# Minibinder design against a death-on-curing family toxin

The binder covered a largely helical surface of a type II toxin-antitoxin system death-on-curing family toxin from Atopobiaceae, whose sequence here may be a single domain. Nonpolar side chains made up much of this surface, with a cluster of arginine and lysine toward one end.

Target sequence: MTFEIKYINIDTALAIHEAMIQRFGGSMGLRDIRLLESALAQPAQPFLGKDFYPTISEKAARLAFEIARNHPFIDGNKRTAAACMAAFLSINSVGFSPRKGEVADKIIALAAGEIDYWRWPARNPCGGLQAI

Starting binder, 84 residues: MARGRYRGMTPEEAKELLRRMMEEAIRRVRRLRGRLSPEELEELKQELFEEILEVYEEIADDVFDDDDFAEMAEAFARFVEALQ

Modelled complex:
């Protein structure tokens, strides 16, 4: 098994979007899952047999750009893009740790492949986000 | 109905705010490197990362169009790299 760059998958992006809507408001809803899938795939895009975006920073910026531009959600596309970028940086950066808040911890764990499933706490979602 | 703290800002003002926050964070980490324990330094980096991300997330949909957002995404990613 070779250690590879960890990318944000569909389930992680959807969890992040739900968190952003709960924190900032707006309508839940995915406009087109294929627009999201396309955006999430771009950071790993090869070119001439090599990584088109070779650094973690370039991949992170491209991820954010593609989510915001593809506009896959009803609301909160840019916020979700920023949060997905931050999660990507966190799971691929030695210098950062997901130690703040239950929501952030769960999102990072999903992104890192440490858990397969997480359900947003229904009763006090804003309280958890406030702690982060 | 929530009111964005940055709602009255122009995109240019918001970009300058974020750049200034990122630049000051980098200067602070560089100044304190070697004066803080490794654990204390990592805690500082984490706090600065989270603080600036929160501002960026709050501004993102309220102030920026797609081009301004993308510009700041690149700046944020470079900022995180510079904190290493």
């Amino acid at each position: 098994m070779t250690f590879e760059i960890k990318y944000i998958n569909i389930d992680t992006a959807l969890a992040i979007h739900e968190a952003m809507i709960q924190r900032f408001g707006g309508s839940m809803g995915l406009r087109d899952i294929r627009l999201l899938e396309s955006a999430l795939a771009q950071p790993a895009q090869p070119f001439l047999g090599k990584d088109f975006y070779p650094t973690i920073s370039e991949k992170a910026a491209r991820l954010a750009f593609e989510i915001a531009r593809n506009h896959p959600f009803i609301d909160g596309n840019k916020r979700t893009a920023a949060a997905c970028m931050a999660a990507f940086l966190s799971i691929n950066s030695v210098g950062f740790s997901p130690r703040k808040g239950e929501v952030a911890d769960k999102i990072i764990a999903l992104a890192a492949g440490e858990i397969d499933y997480w359900r947003w706490p229904a009763r006090n979602p804003c309280g958890g986000l406030q702690a982060i | 109905m929530a009111r964005g703290r940055y709602r009255g800002m122009t995109p240019e003002e918001a970009k300058e705010l974020l750049r200034r926050m990122m630049e000051e964070a980098i200067r602070r980490v560089r100044r304190l490197r070697g004066r803080l324990s490794p654990e204390e330094l990592e805690e500082l980096k984490q706090e600065l990362f989270e603080e600036i991300l929160e501002v960026y997330e709050e501004i993102a949909d309220d102030v920026f169009d797609d081009d301004d957002f993308a510009e700041m995404a690149e700046a944020f990613a470079r900022f995180v790299e510079a904190l290493q």

The starting binder lay against the target with its second and third helices. Its aromatic and aliphatic residues covered a stretch including target A82, M85, A86, L89 and F96, while its acidic residues paired with target R23, K78 and R79.

All structures were modelled, and each verdict on whether binding rose, fell or held came from computation rather than measurement. A script chose the substitutions, all in the binder. Each design was built on and compared with the parent sequence, meaning the best one up to that point.

## 1. Q46E + E57D + E58D

Q46E + E57D + E58D gave a large predicted loss, and the binder could not be placed reliably. In the parent, binder E57 had lain against target M20 and F24 and paired with R23, while binder E58 also touched F24. Binder Q46 only grazed target F96. Aspartate keeps the charge of glutamate but is one carbon shorter, so it may have brought that charge too close to the nonpolar patch. The substitutions were not tested separately.

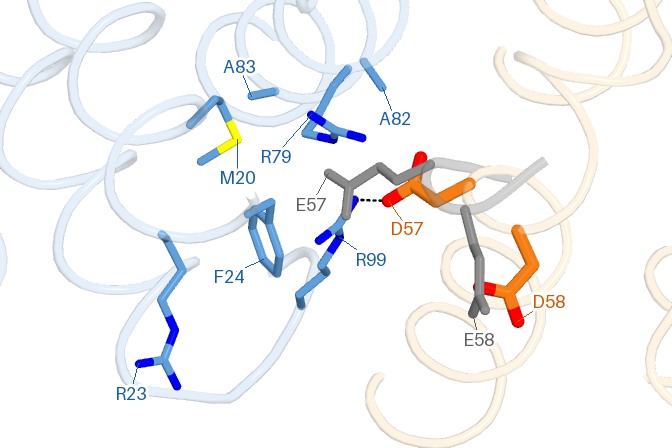
E57D and E58D near target M20, R23, F24 and R79, with old side chains gray, new ones orange and target residues blue. Each close-up shows one of several predicted models, with close polar atoms joined by dashes; the text counts only contacts that most of the models share.

## 2. R35E + E57I + E58Q

R35E + E57I + E58Q produced a predicted gain and became the parent sequence. In helix 2, binder I57 gave up the salt bridge to target R23 but nestled against M20, F24 and R79. Binder Q58 stayed on target F24, and position 35 in helix 1 had no lasting contact with either side chain.

The binder shifted, losing the salt bridge from its D62 to target R79 and the hydrogen bond from its D61 to the R79 backbone. A nonpolar residue at 57 plausibly suited the methionine and phenylalanine well enough to outweigh these losses, though it cannot be credited alone.

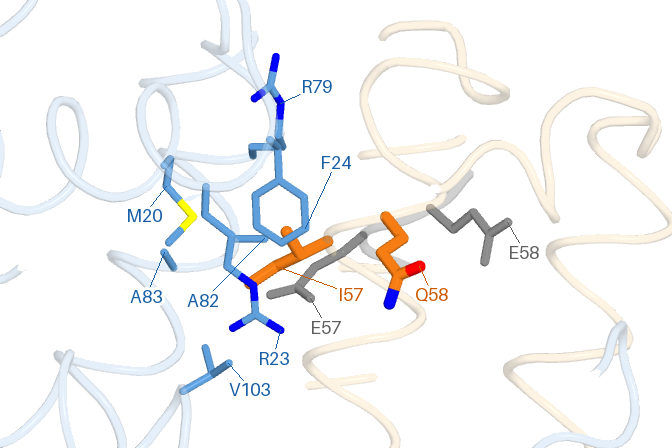
E57I and E58Q with target M20, R23, F24 and R79.

## 3. M1P

M1P left predicted binding about level. Neither methionine nor proline at the binder's N-terminus held a contact with the target. The binder moved and its V80 lost touch with target V94, at no evident cost. The parent sequence was kept.

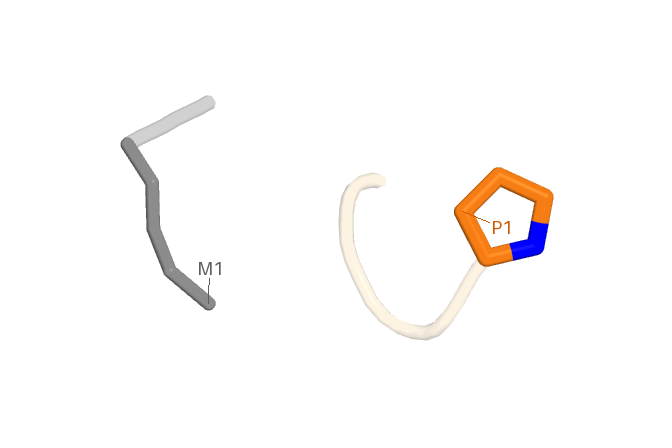
M1P, with the old binder laid onto the new pose and no target residue near enough to draw.

## 4. Y6L + I57H + D65Q

A large predicted loss followed Y6L + I57H + D65Q, and no dependable model of the complex emerged. Both in loops, binder Y6 had made no stable contact and binder D65 had only brushed target K78. That left I57H as the likeliest cause, since a polar, flat ring would be a poor replacement for isoleucine among target M20, F24 and R79.

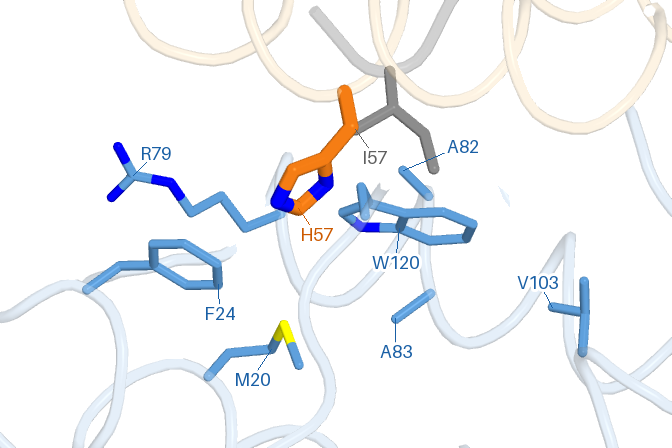
I57H beside target M20, F24, R79 and A83.

## 5. F69M

F69M alone caused a large predicted loss. The ring of binder F69, in helix 3, had filled a site formed by target A64, A68, K78, A81 and A82, whereas methionine reached only K78. Binder D66 also lost its salt bridge to target K78, and binder A73 traded target M85 for A61. The small alanines probably left a hollow that a broad, rigid ring filled better than a flexible chain.

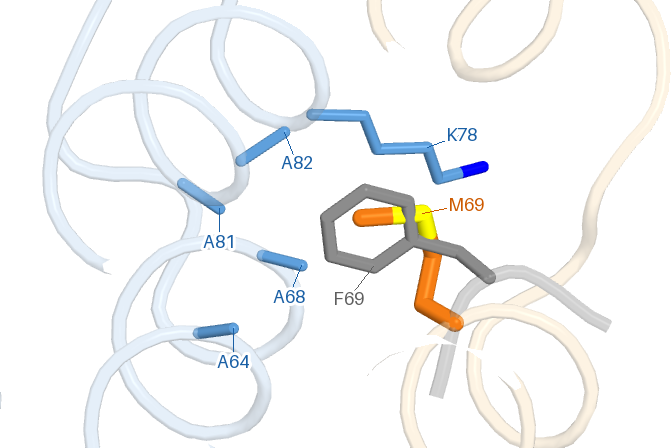
F69M among target A64, A68, K78, A81 and A82.

## 6. V80L

With V80L the result was a predicted loss. Binder V80, late in helix 3, had touched target L89, V94 and F96. Leucine retained L89 and V94 and formed a backbone hydrogen bond with target G95, but left F96 as the binder shifted. The longer side chain may have been too bulky to sit comfortably against this target loop.

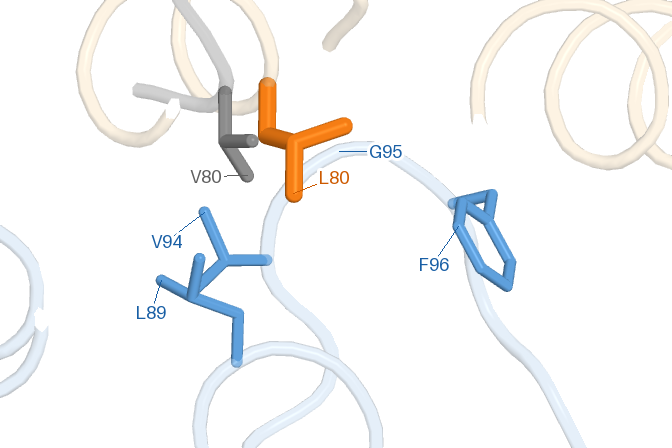
V80L next to target L89, V94, G95 and F96.

## 7. A2R

A2R made no appreciable difference to predicted binding and was not retained. Position 2, in the binder's N-terminal loop, had no stable target contact, and the added positive charge found no partner. As in design 3, the binder moved and its V80 parted from target V94.

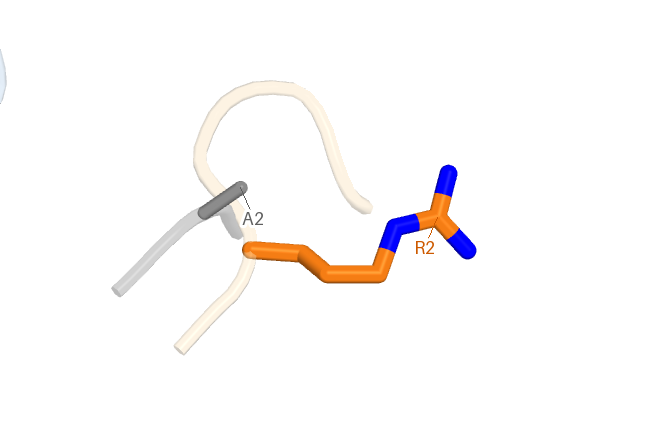
A2R, with no target residue close enough to be shown.

## 8. M21Y + Y56Q + F69Y

M21Y + Y56Q + F69Y led to a large predicted loss. Binder Y56 in helix 2 had covered target A82 and M85, but glutamine only skimmed M85. Binder Y69 kept the contacts of phenylalanine and added a hydrogen bond to the target A82 backbone, while position 21 remained marginal, near the target's C-terminus.

Elsewhere, binder L53 gained target A82, but binder D61 and F76 lost their packing against target R79 and L89, respectively. Removing the ring at 56 or burying a hydroxyl at 69 could each have been costly.

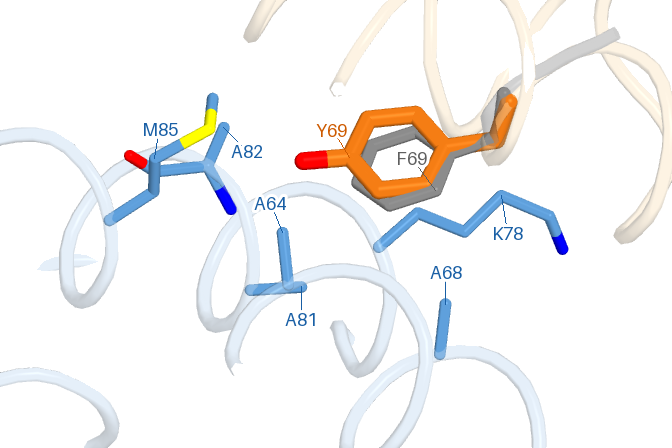
F69Y with target A64, A68, K78, A81, A82 and M85.

## 9. M21L + Y56F + A60Y

M21L + Y56F + A60Y also came out as a large predicted loss. Binder F56 still covered target A82 and M85, and binder Y60 still met target K78. Binder L21 and L48 gained target L129, and binder V55 gained target Q130. Binder D61, however, lost its hydrogen bond to the target K78 backbone. Tyrosine at 60 may have crowded the neighboring aspartate, but the contacts did not account well for so large a drop.

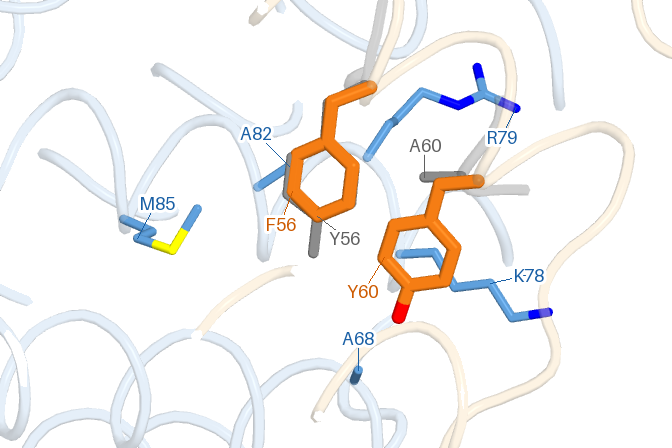
Y56F and A60Y near target K78, R79, A82 and M85.

## 10. L17W + D61Y + E81T

For L17W + D61Y + E81T, the predicted loss was large and the binder's placement uncertain. Binder D61 had formed a salt bridge with target R79 and a hydrogen bond to the K78 backbone, roles that suit a compact carboxylate far better than tyrosine. Binder E81 had hydrogen-bonded to target S57, perhaps beyond the reach of threonine. Binder L17 had no stable target contact, although tryptophan there could have disturbed the binder's own fold.

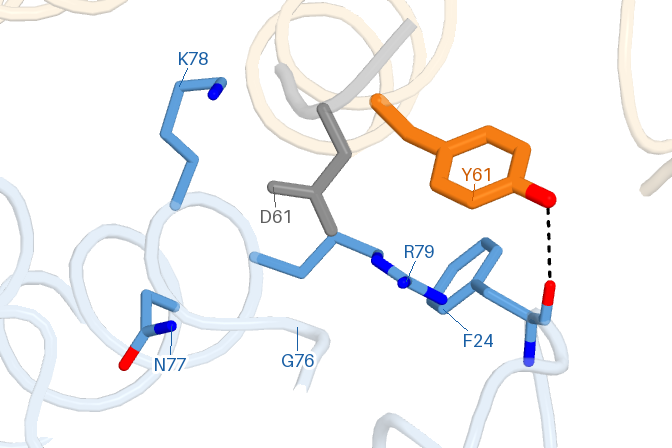
D61Y beside target F24, G76, N77, K78 and R79.

## 11. R28E

R28E brought a predicted gain and was carried into the parent sequence. Neither side chain at this helix 1 position held a target contact in this comparison, so contacts did not explain the result. Reversing the charge may have favored the approach to basic target residues or stabilized the binder itself.

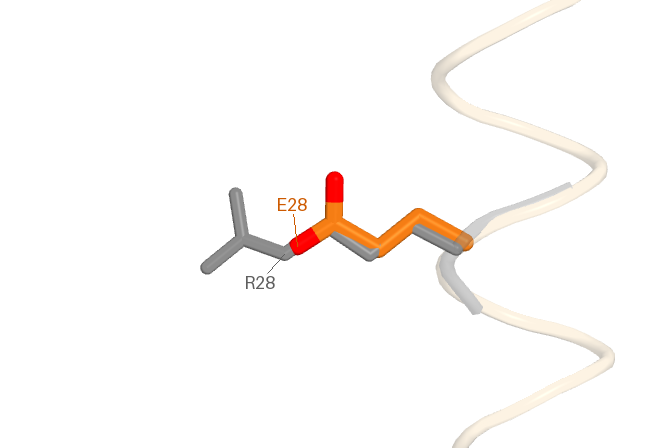
R28E, with no target residue within drawing range.

## 12. M1P

On the new parent sequence, M1P was again neutral for predicted binding. The binder's placement changed, but its first residue still had no persistent target contact. Proline was not adopted here.

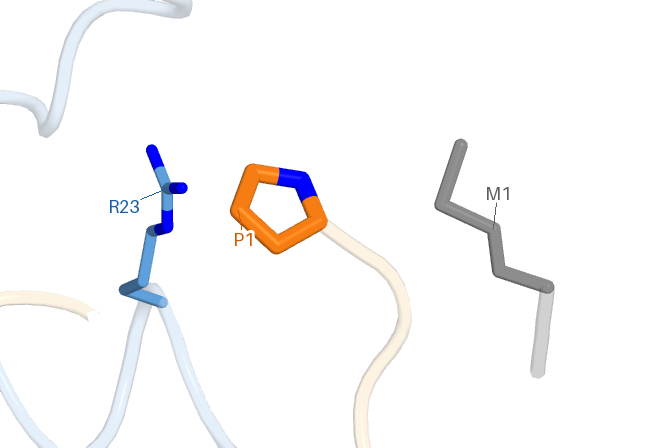
M1P and target R23, with the old binder overlaid on the new pose.

## 13. A2E

Predicted binding was essentially unchanged by A2E, and the parent sequence stood. Glutamate, like arginine before it, found no target partner from binder position 2. The binder shifted and its Q84 gained a hydrogen bond to target S93, with no clear benefit.

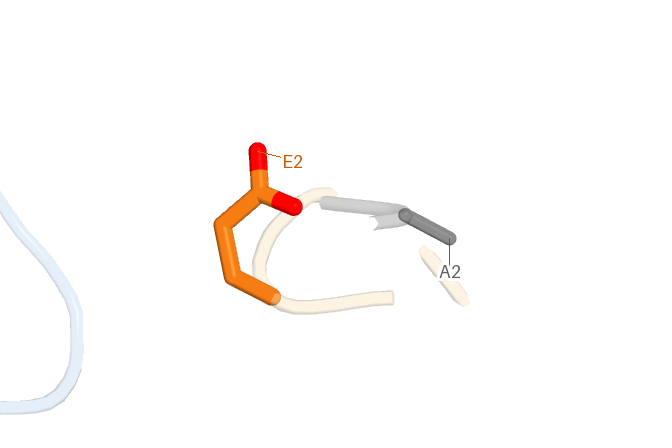
A2E, with the old binder superimposed on the new pose and no target residue close enough to draw.

## 14. M1P + E50F + V80A

M1P + E50F + V80A yielded a predicted gain, and all three substitutions entered the parent sequence. Binder E50 in helix 2 had made no lasting contact, whereas phenylalanine lay against target F96 and K106. Binder A80 kept target L89, exchanged F96 for V94 and formed a backbone hydrogen bond with G95. As the binder resettled, its Q46, F49 and L53 gained target K106, L89 and A82, respectively.

Binder P1 remained without a contact and had been neutral alone, pointing to the other two substitutions. The new ring probably extended the nonpolar interface. Leucine at 80 had made the same G95 bond in a predicted loss, so any benefit from alanine more likely came from its small size.

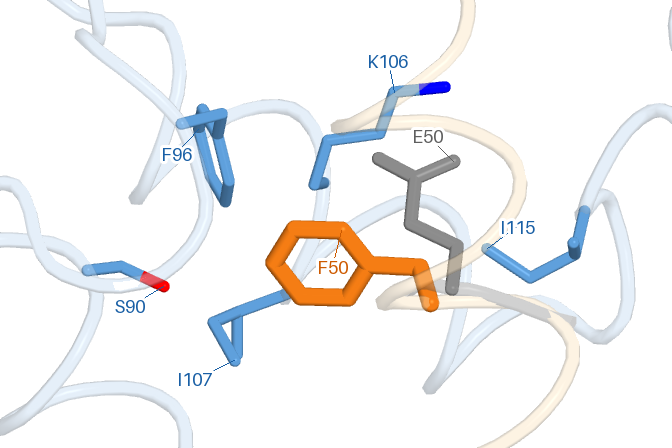
E50F with target F96, K106 and I107, the old binder laid onto the new pose.

## 15. E39D

E39D registered neither a predicted gain nor a loss, and glutamate was kept. Either acid at this helix 2 position formed a salt bridge with target R99, suggesting that the pairing tolerated a shorter side chain. Binder M21 picked up target W120, while binder Q84 lost target G95.

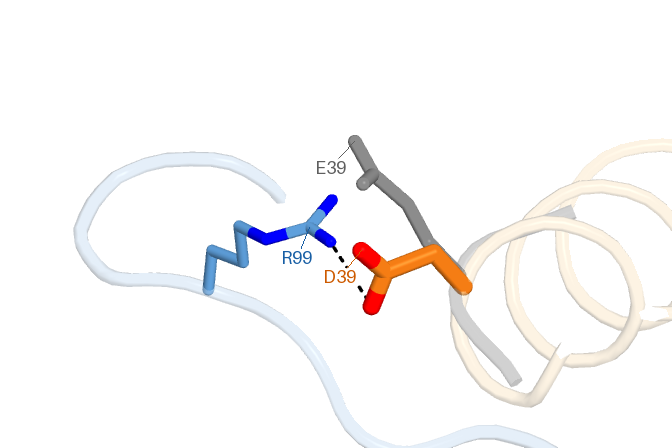
E39D and target R99.

## 16. F76D

The single substitution F76D resulted in a large predicted loss. Binder F76 in helix 3 had spanned target M85 and L89, but aspartate touched only M85. Binder Y56 also lost target M85, and a new contact between binder F50 and target I107 did not compensate. The likely cause was the replacement of a large hydrophobic ring with a charge that had no partner on this nonpolar surface.

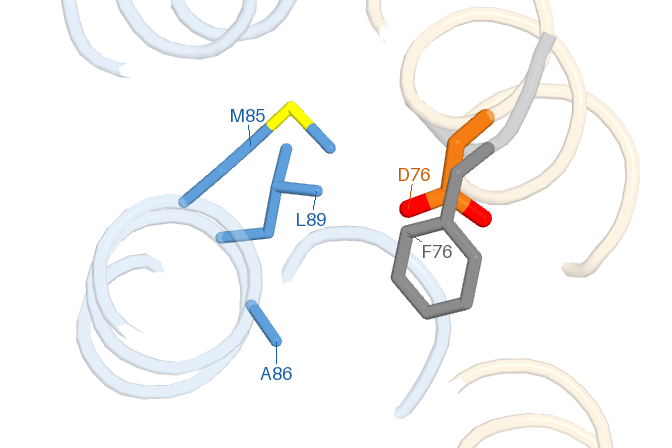
F76D facing target M85, A86 and L89.

## 17. A25M + F49T + L83Q

A25M + F49T + L83Q was a predicted loss. Binder F49 in helix 2 had reached target A86, L89 and F96, of which threonine kept only F96. Binder Q83 lost leucine's contact with target G95, and binder M25 lost alanine's faint contact with target W120.

The binder shifted, its Q46 moving from target K106 to S97 and its E81 gaining target V94. Binder E42 and K45 let go of target S97 and F96, respectively. Reduced nonpolar coverage at 49 was a plausible cause, though not an isolated one.

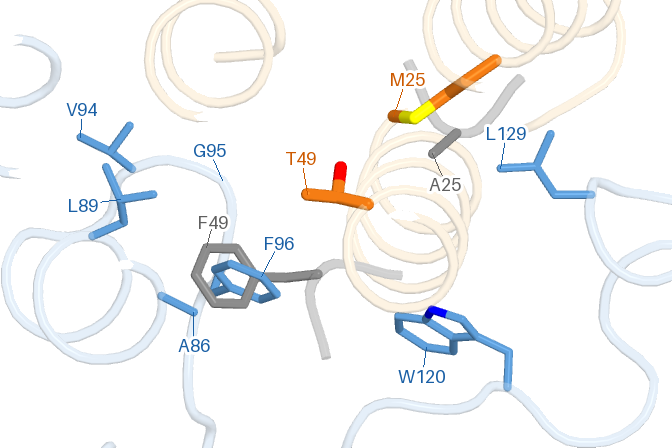
F49T and A25M with target A86, L89, F96 and W120.

## 18. Q46L

Q46L held predicted binding about where it was and was not carried forward. Leucine kept the contacts of binder Q46 with target F96 and K106, and touched target E102 in place of hydrogen-bonding to it. Small gains, such as binder F76 reaching target A86, came alongside losses, including the links from binder A80 to target V94 and G95. This site appeared to accept either polar or nonpolar contact.

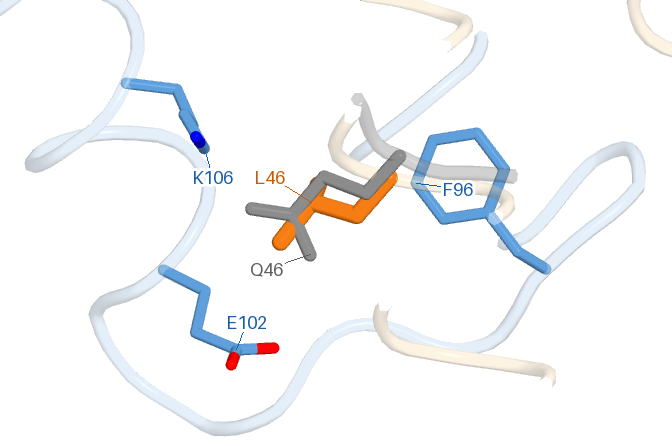
Q46L among target F96, E102 and K106.

## The final design

Design 14 was the best overall, with a confidently modelled interface and a large predicted gain over the start. It carried M1P + R28E + R35E + E50F + E57I + E58Q + V80A.

Final binder: PARGRYRGMTPEEAKELLRRMMEEAIREVRRLRGELSPEELEELKQELFFEILEVYIQIADDVFDDDDFAEMAEAFARFAEALQ

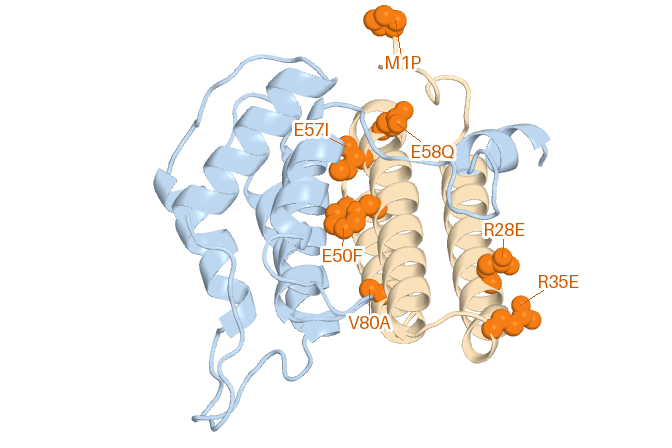
The whole final complex, with the target pale blue, the binder pale orange and side chains that differ from the start as orange spheres.

## What the target wants from a binder

The predictions favored a broad nonpolar face across binder helices 2 and 3. The clearest evidence was for phenylalanine at 69, in the target's alanine-lined hollow, and at 76, over target M85 and L89. Designs with several substitutions also supported isoleucine at 57 against target M20 and F24, and aromatic rings at 49, 50 and 56 along the stretch from target A82 to F96 and K106. Small residues appeared preferable at binder positions 60 and 80.

Around this face, the final model placed acids opposite the target's basic residues. Binder D61 paired with target R79, D66 with K78, E54 with R23, E47 with K106 and R119, and E39 with R99. Glutamate was also favored over arginine at binder position 28, where it lay against target W120 in the final model. Binder positions 1, 2, 39 and 46 tolerated the substitutions tried singly.

The predictions argued against replacing the central rings with flexible, small or charged side chains, putting aspartate or histidine at 57, or adding bulk at 60, 61 or 80. Extra contacts and hydrogen bonds at the margins did not offset such changes.